Scientist: The target is a DNA-binding protein from Microbacteriaceae, possibly just one domain of it: MTTAILDAVQVSPFLTEAQAASRLGVVPKTLRNWRSARTGPPALRLGRSVRYHIEGLDGWALEQTAA

The starting binder is a nanobody, numbered sequentially along its chain: QVQLVESGGGLVQAGDSLRLSCAASGRTFIIVAMAWFRQAPGKEREFVAAIILGLGLTYYADSVRGRFTISKDNAKNTVNLRMNSLKSEDTAIYYCAALRRFDEDDPGRTSADDYWGQGTQVTVSS

Where do they meet?

Colleague: All structures and binding effects here are computed predictions, not measurements. The site spans the target's Arg38–Pro42 loop, its Ala43–Leu46 strand and a helix carrying Glu55, Gly56, Gly59, Trp60 and Glu63, with Phe14, Gly47 and His53 nearby. The nanobody's CDR3 pairs with the strand, CDR1 faces the helix, and CDR2 touches target Phe14 and Leu44. Each round changes the nanobody and is compared with the reference, the best design so far.

Scientist: Does Leu55→Pro/Arg109→Tyr/Thr110→Ser undermine what the starting design does well?

Colleague: Yes, predicted binding falls sharply, and no reliable pose emerges. In the reference, Leu55 rests against target Phe14, Arg109 hydrogen-bonds to target Ser36 and Arg38, and Thr110 grazes that arginine. Proline may distort CDR2, but the three effects can't be separated.

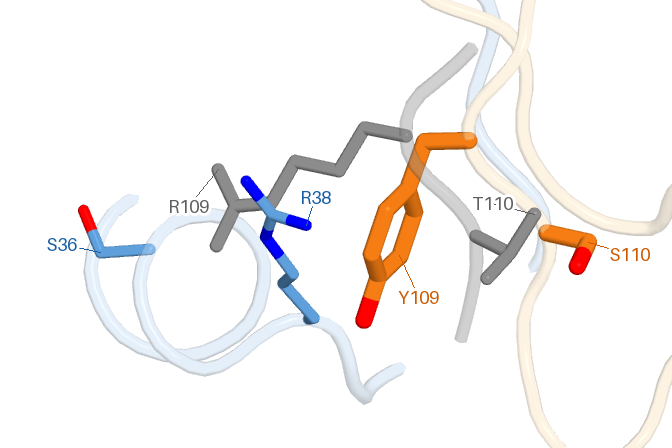
Arg109→Tyr/Thr110→Ser near target Ser36 and Arg38, with old side chains gray, new ones orange and target residues blue. These views use one predicted model apiece and draw its polar contacts as dashes; the text goes by what most predictions agree on, which may be fewer bonds.

Scientist: Which way does affinity move with Arg27→Ile/Phe29→Gln/Ser111→Leu?

Colleague: Steeply downward in the prediction, with no dependable pose. Isoleucine can't reproduce Arg27's salt bridge to target Glu63, and leucine lacks the hydroxyl Ser111 offers target Arg38. Phe29, which lay against target Glu55, is replaced too, so several losses may add up.

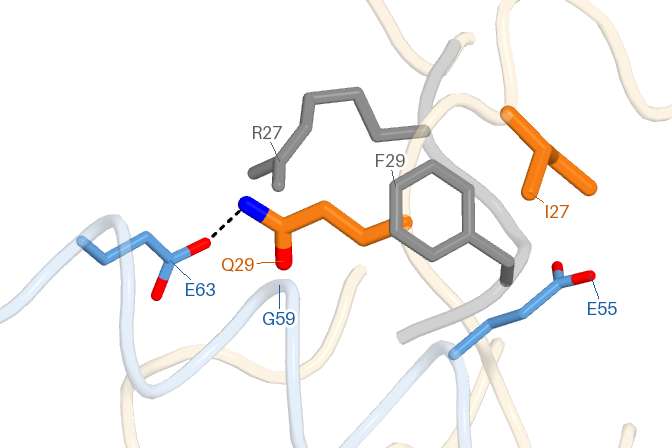
Phe29→Gln/Arg27→Ile beside target Glu55, Gly59 and Glu63.

Scientist: Is Arg109→Glu tolerated without loss of affinity?

Colleague: Yes, with predicted affinity about unchanged, so the reference stays. Glutamate turns a like-charge encounter with target Arg38 into a salt bridge, but gives up hydrogen bonds to that residue and to target Ser36. Gain and loss seem to cancel.

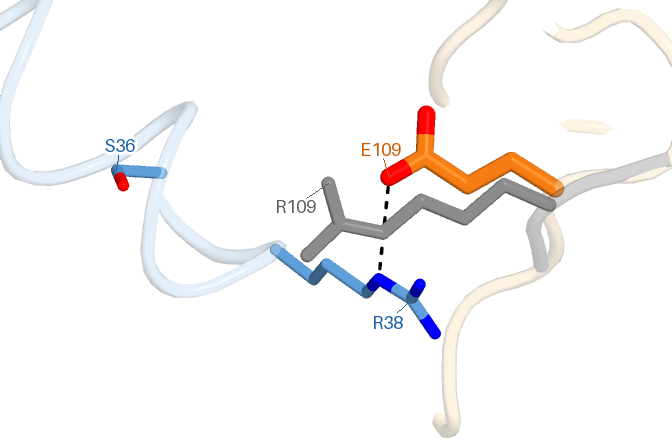
Arg109→Glu near target Ser36 and Arg38.

Scientist: Does Arg100→Gln weaken the interaction?

Colleague: No, the modelled interaction is essentially unaffected, and the change isn't kept. The salt bridge to target Glu63 goes, while the backbone hydrogen bond to target Ala43 remains. That bridge appears dispensable, perhaps because solvent-exposed ion pairs often add little.

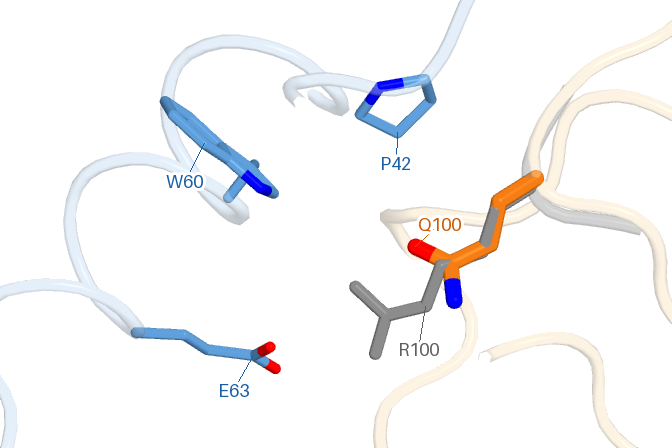
Arg100→Gln with target Pro42, Trp60 and Glu63.

Scientist: Is the Glu104→Asp/Asp105→Glu/Arg109→His variant worse at binding?

Colleague: No, it's predicted to be comparable, and the reference holds. Asp104 preserves the hydrogen bonds to the target backbone at Arg45 and Gly47, and His109 still touches target Arg38. Position 105 loses its salt bridge to target Arg45, while the nanobody's Phe102 gains contact with target Leu46. The surviving strand pairing may be what matters.

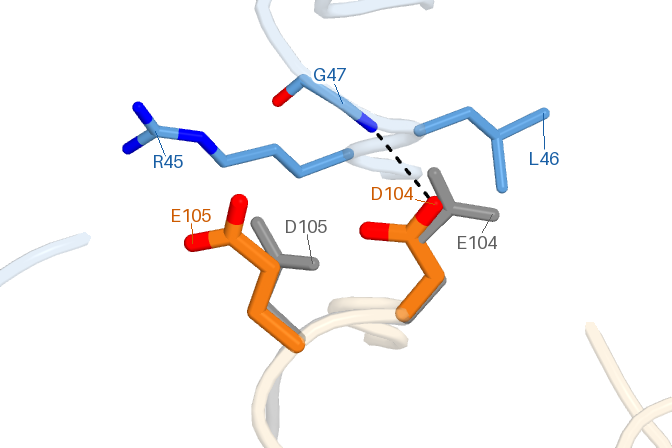
Glu104→Asp/Asp105→Glu along target Arg45, Leu46 and Gly47.

Scientist: Does Phe102→His undermine the reference's hold?

Colleague: Yes, severely by prediction, leaving no trustworthy pose. Phe102 makes backbone hydrogen bonds with target Ala43 and Arg45 and lays its ring on target Leu44. Histidine offers the same backbone, so its smaller, more polar ring is the likely trouble: this spot seems to need hydrophobic cover.

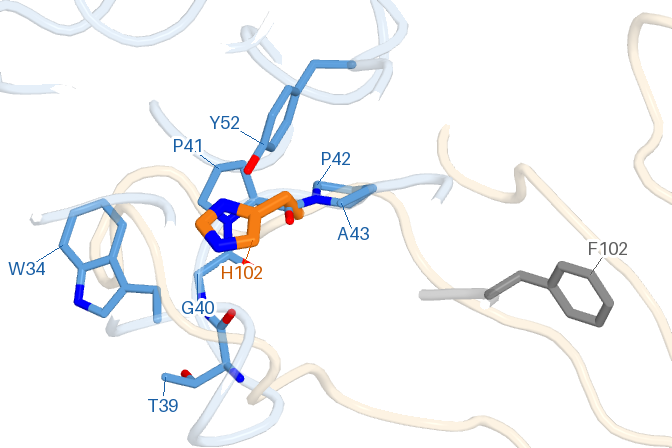
Phe102→His overlaid on the reference pose, with target Trp34, Pro41, Pro42, Ala43 and Tyr52.

Scientist: Where does Gly54→Arg take the affinity?

Colleague: Upward, as computed, and this becomes the reference. Glycine made no lasting contact. Arginine lies against target Phe14 and His53, hydrogen-bonds to that histidine and forms a salt bridge with target Glu55. A long, positive side chain suits this aromatic and acidic patch, apparently outweighing the packing that the nanobody's Glu104 loses on target Gly47.

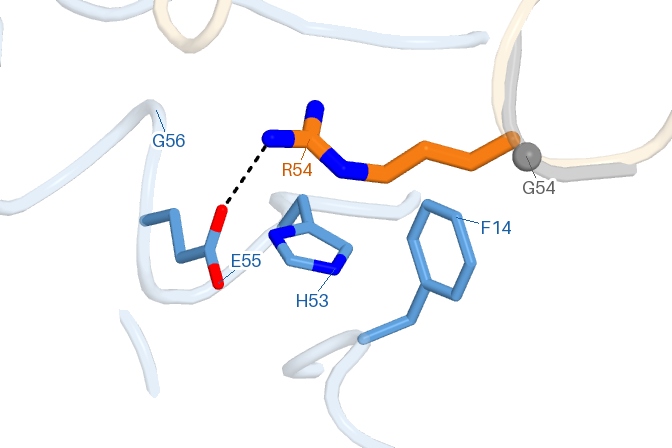
Gly54→Arg among target Phe14, His53, Glu55 and Gly56.

Scientist: Can the nanobody take Glu104→Trp/Ser111→Gly/Asp113→Leu without losing affinity?

Colleague: No, the predicted loss is large, and the pose is unresolved. Glu104 held the end of the target strand, from Arg45 to Gly47, where tryptophan may be too bulky. Glycine also removes Ser111's hydrogen bond to target Arg38, a residue Asp113 only brushed.

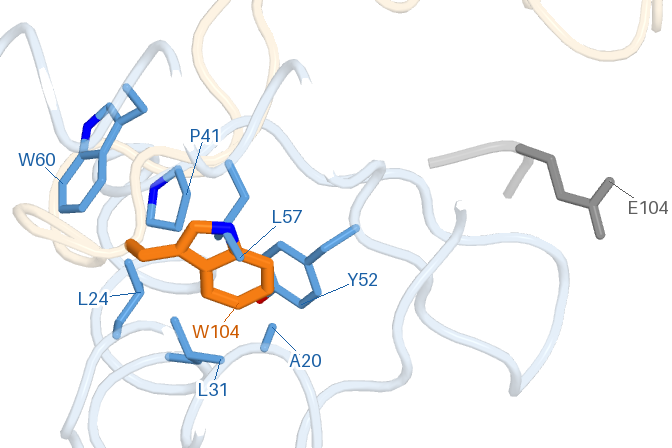
Glu104→Trp overlaid on the reference pose, with target Leu24, Leu31, Tyr52 and Trp60.

Scientist: Does Arg100→Ser/Asp103→Ala/Asp113→Glu loosen the interaction?

Colleague: Yes, it's predicted to weaken. Ser100 loses the bridge to target Glu63, though glutamine showed that alone is tolerable. Ala103 still touches target Arg45, and Glu113 only skims the target loop. The nanobody's Arg101 and Arg109 each lose a hydrogen bond to target Arg38, so a looser hold on that loop may contribute.

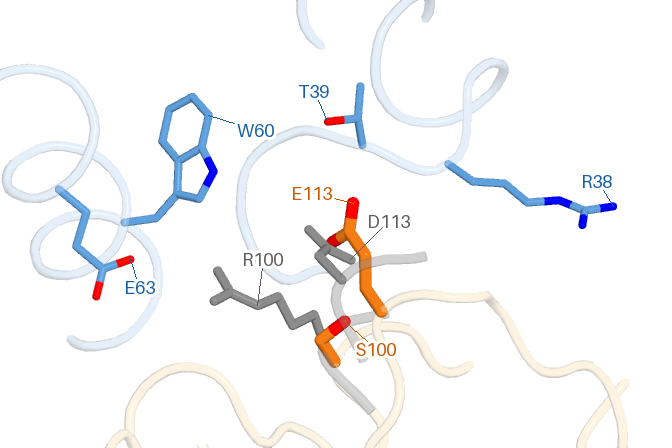
Arg100→Ser/Asp113→Glu with target Arg38, Thr39, Trp60 and Glu63.

Scientist: Does the Leu55→Arg/Leu57→Val/Ser111→Asp variant bind worse than the reference?

Colleague: Yes, far worse in the prediction, with no credible pose. The two leucines covered target Phe14 and Leu46, and Ser111 hydrogen-bonded to target Arg38. Putting a charge on that hydrophobic patch while shortening a neighbor plausibly spoils the fit.

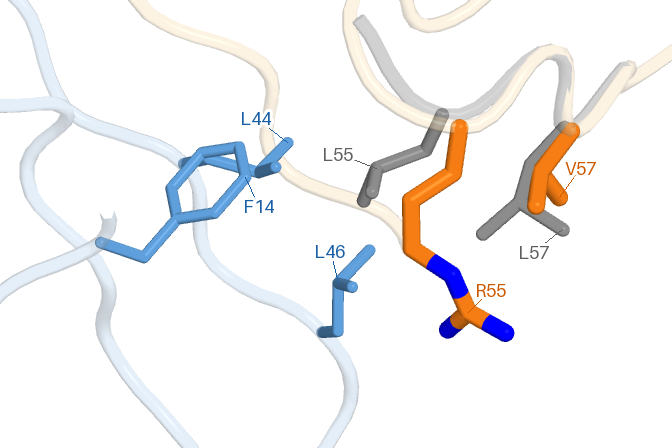
Leu55→Arg/Leu57→Val overlaid on the reference pose, with target Phe14, Leu44 and Leu46.

Scientist: Does Phe29→Tyr/Asp105→Gly/Arg109→Asp undercut what the reference does well?

Colleague: Yes, expected binding drops greatly, and the model finds no convincing pose. Phe29 sat on target Gly59, Asp105 hardly reached target Gly47, and Arg109 engaged target Arg38. Since glutamate was tolerated at 109, negative charge alone is a poor explanation, and the contacts don't settle the cause.

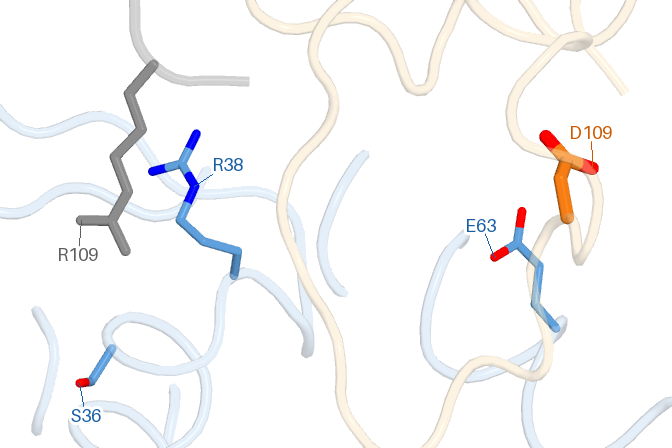
Arg109→Asp overlaid on the reference pose, with target Ser36, Arg38 and Glu63.

Scientist: In which direction does Ile30→Asn/Arg54→Phe/Ser111→Arg move affinity?

Colleague: Far downward by prediction, without a reliable pose. Asparagine puts a polar group where Ile30 met target Gly59. Phenylalanine can't make Arg54's bonds to target His53 and Glu55, and Arg111 would bring positive charge toward target Arg38. Any of these could hurt.

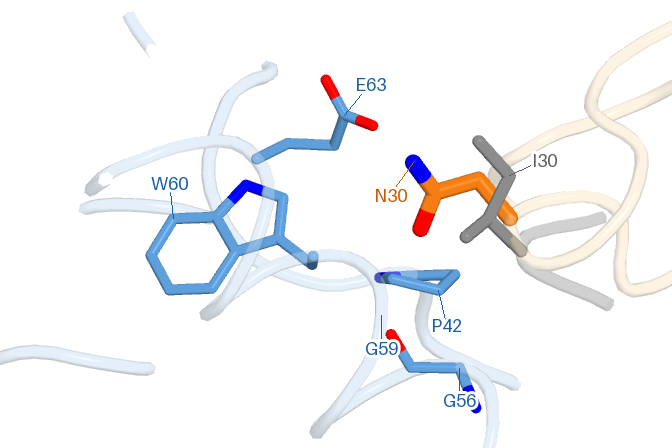
Ile30→Asn facing target Pro42, Gly56, Gly59, Trp60 and Glu63.

Scientist: Is Ile30→Leu/Arg101→Phe/Arg109→Ser tolerated?

Colleague: Yes, predicted affinity even improves, and all three carry forward. Position 30 shifts from target Gly59 to Trp60. Phe101 gives up arginine's hydrogen bonds to the target loop's backbone, but lies against target Arg38, Thr39 and Ala43. Ser109 hydrogen-bonds to target Arg38 without the like charge. Better nonpolar packing and less repulsion may together outweigh the losses, which include Arg100's bridge to target Glu63.

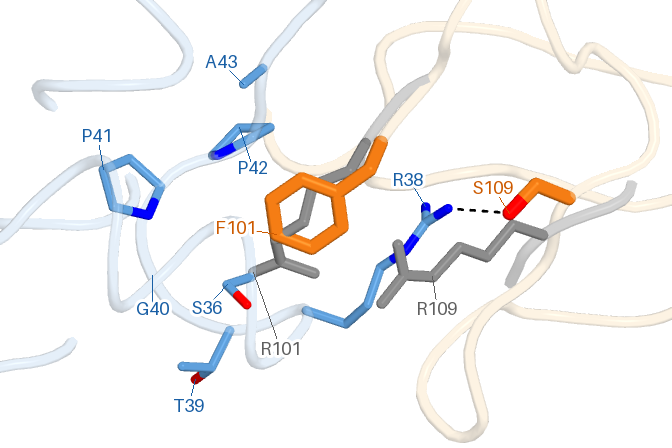
Arg101→Phe/Arg109→Ser along the target from Ser36 and Arg38 to Ala43.

Scientist: Does Phe29→Leu/Arg54→Glu/Phe101→Trp weaken the interaction?

Colleague: Yes, the modelled interaction is weaker. Glu54 touches target Phe14 and His53, but loses the hydrogen bond and salt bridge and brings an acid near target Glu55. That is a plausible cause, although Trp101 also lets go of target Thr39, and position 29 moves from target Gly59 and Glu63 to Glu55.

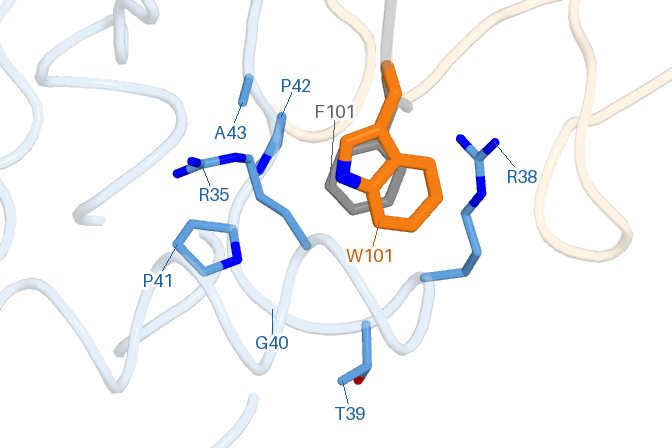
Phe101→Trp with target Arg35, Arg38, Thr39 and Ala43.

Scientist: Is the Phe29→Arg/Phe102→Met/Glu104→Leu variant a poorer binder?

Colleague: Yes, it's predicted to be much poorer. The backbone pairing survives, but Met102 loses target Leu44, and Leu104 loses the hydrogen bond to target Gly47. Arg29 touches only target Gly59, and the nanobody's Phe101 slips off target Arg38 and Thr39. Strand pairing seems insufficient without suitable side chains around it.

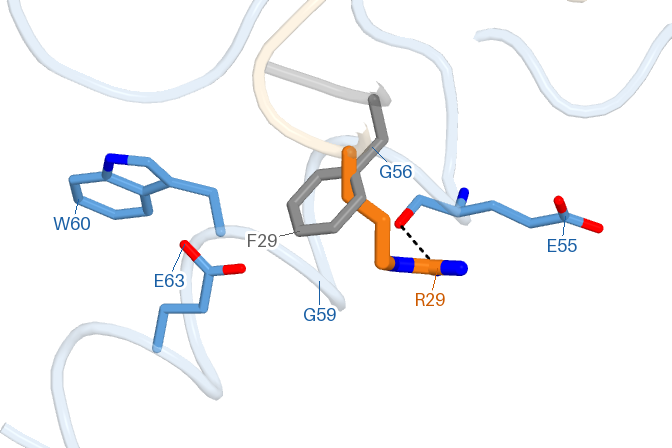
Phe29→Arg beside target Glu55, Gly59, Trp60 and Glu63.

Scientist: Does Phe29→Leu/Leu30→Pro/Ser109→Met undermine the reference?

Colleague: Yes, computed binding declines. Pro30 adds target Pro42, Gly56 and Glu63 to the Trp60 contact, but Leu29 makes no steady contact, and Met109 trades the hydrogen bond to target Arg38 for packing. Proline might strain CDR1, though the contacts alone don't explain the decline.

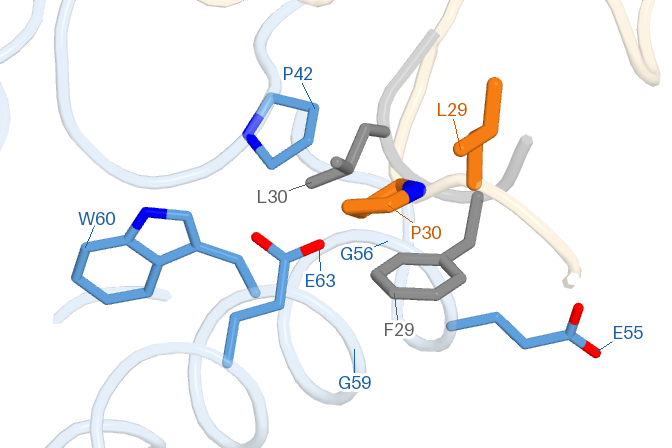
Leu30→Pro/Phe29→Leu facing target Pro42, Gly56, Trp60 and Glu63.

Scientist: Which way does affinity go with Phe101→Ile/Asp103→Glu/Ser109→Thr?

Colleague: Sharply down in the model, which yields no firm pose. Phe101 spanned target Arg38, Thr39 and Ala43, Asp103 leaned on target Arg45, and Ser109 bonded to target Arg38. Branched isoleucine may fit the loop less well than a flat ring, but the two milder changes can't be cleared.

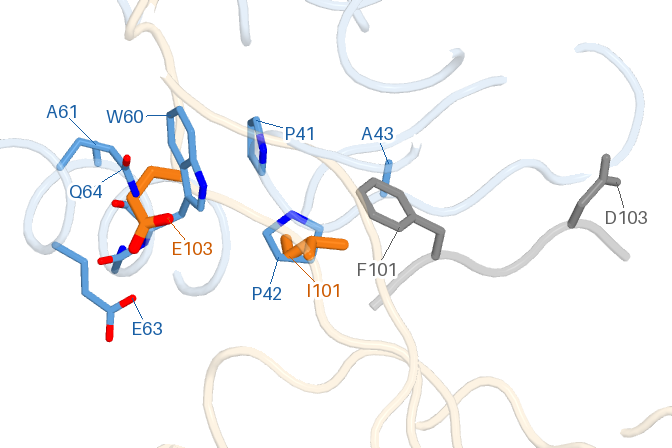
Phe101→Ile/Asp103→Glu overlaid on the reference pose, with target Pro41, Pro42, Ala43, Trp60 and Glu63.

Scientist: Is affinity preserved with Phe29→Ser/Leu57→Ile/Tyr115→Arg?

Colleague: Yes, it's even predicted to rise, making this the reference. Ser29 gives up phenylalanine's contacts with target Gly59 and Glu63 and only grazes the helix. Ile57 just reaches target Leu46, and position 115 makes no steady contact before or after. However, the nanobody's Leu30 gains target Pro42, Gly56 and Gly59. A smaller neighbor may let it settle in, though no change is tested alone.

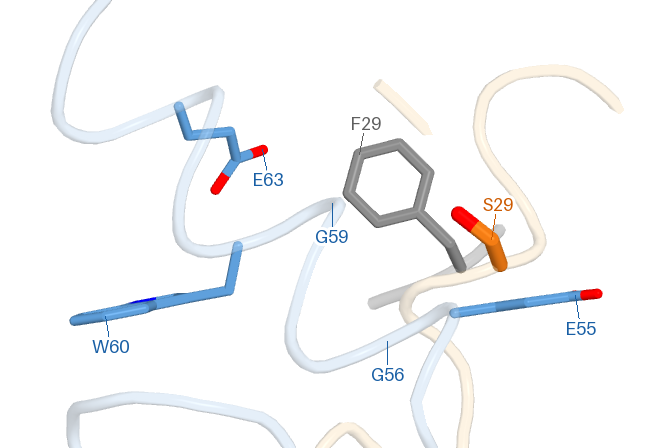
Phe29→Ser beside target Glu55, Gly56, Gly59 and Glu63.

Scientist: Does Ile52→Phe/Arg100→Ile/Phe101→Asp weaken the interaction?

Colleague: Yes, greatly according to the prediction, and no pose can be trusted. Aspartate puts charge where Phe101 covered target Arg38, Thr39, Pro41 and Ala43. Phenylalanine may crowd target Leu44, where Ile52 fitted, and isoleucine can't make Arg100's bridge to target Glu63, which this reference has regained.

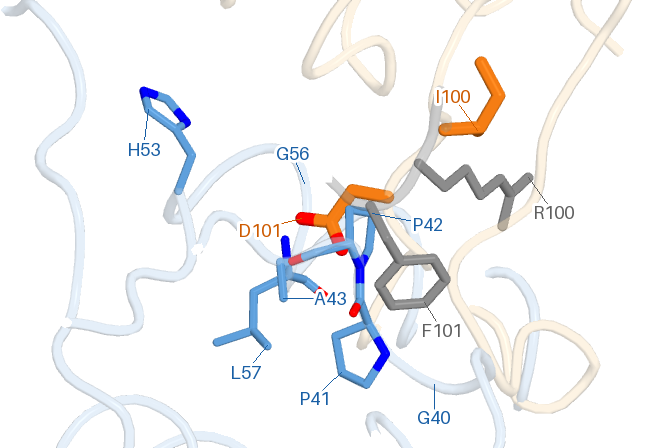
Phe101→Asp/Arg100→Ile overlaid on the reference pose, with target Gly40, Pro41, Pro42 and Ala43.

Scientist: Which design comes out best overall?

Colleague: The one carrying Phe29→Ser/Ile30→Leu/Gly54→Arg/Leu57→Ile/Arg101→Phe/Arg109→Ser/Tyr115→Arg. It is predicted to bind far better than the start, with a confidently modelled interface. Its sequence is: QVQLVESGGGLVQAGDSLRLSCAASGRTSLIVAMAWFRQAPGKEREFVAAIILRLGITYYADSVRGRFTISKDNAKNTVNLRMNSLKSEDTAIYYCAALRFFDEDDPGSTSADDRWGQGTQVTVSS

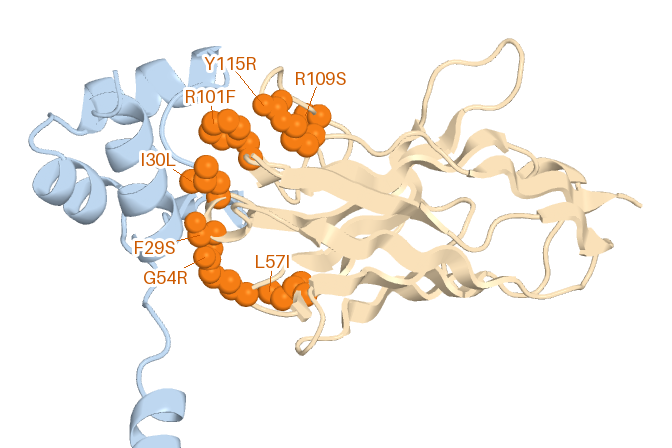
The final complex, with the target pale blue, the nanobody pale orange and side chains that differ from the start as orange spheres.

Scientist: So what does this target want from a binder?

Colleague: The predictions favor a CDR3 whose positions 100, 102 and 104 pair with the target backbone at Ala43 and Arg45. Phe102 covers target Leu44 alongside Val32 and Ile52, and glutamate or aspartate at 104 bonds to target Gly47. In CDR2, they favor Arg54 reaching target His53 and Glu55, with Leu55 on target Phe14. Arg54 and Phe102 have the clearest support, since both positions were changed alone.

From combined changes, they favor Leu30 between target Pro42 and the helix, a small residue at 29, Phe101 against the target loop, and serines at 109 and 111 near target Arg38. Arg27 keeps its bridge to target Glu63 in the best design, while Arg100's bridge appears optional.

They disfavor histidine at 102 and, less certainly, losing the positive charge at 54, proline or asparagine at 30, proline or arginine at 55, an acid at 101, and bulky hydrophobic residues at 104.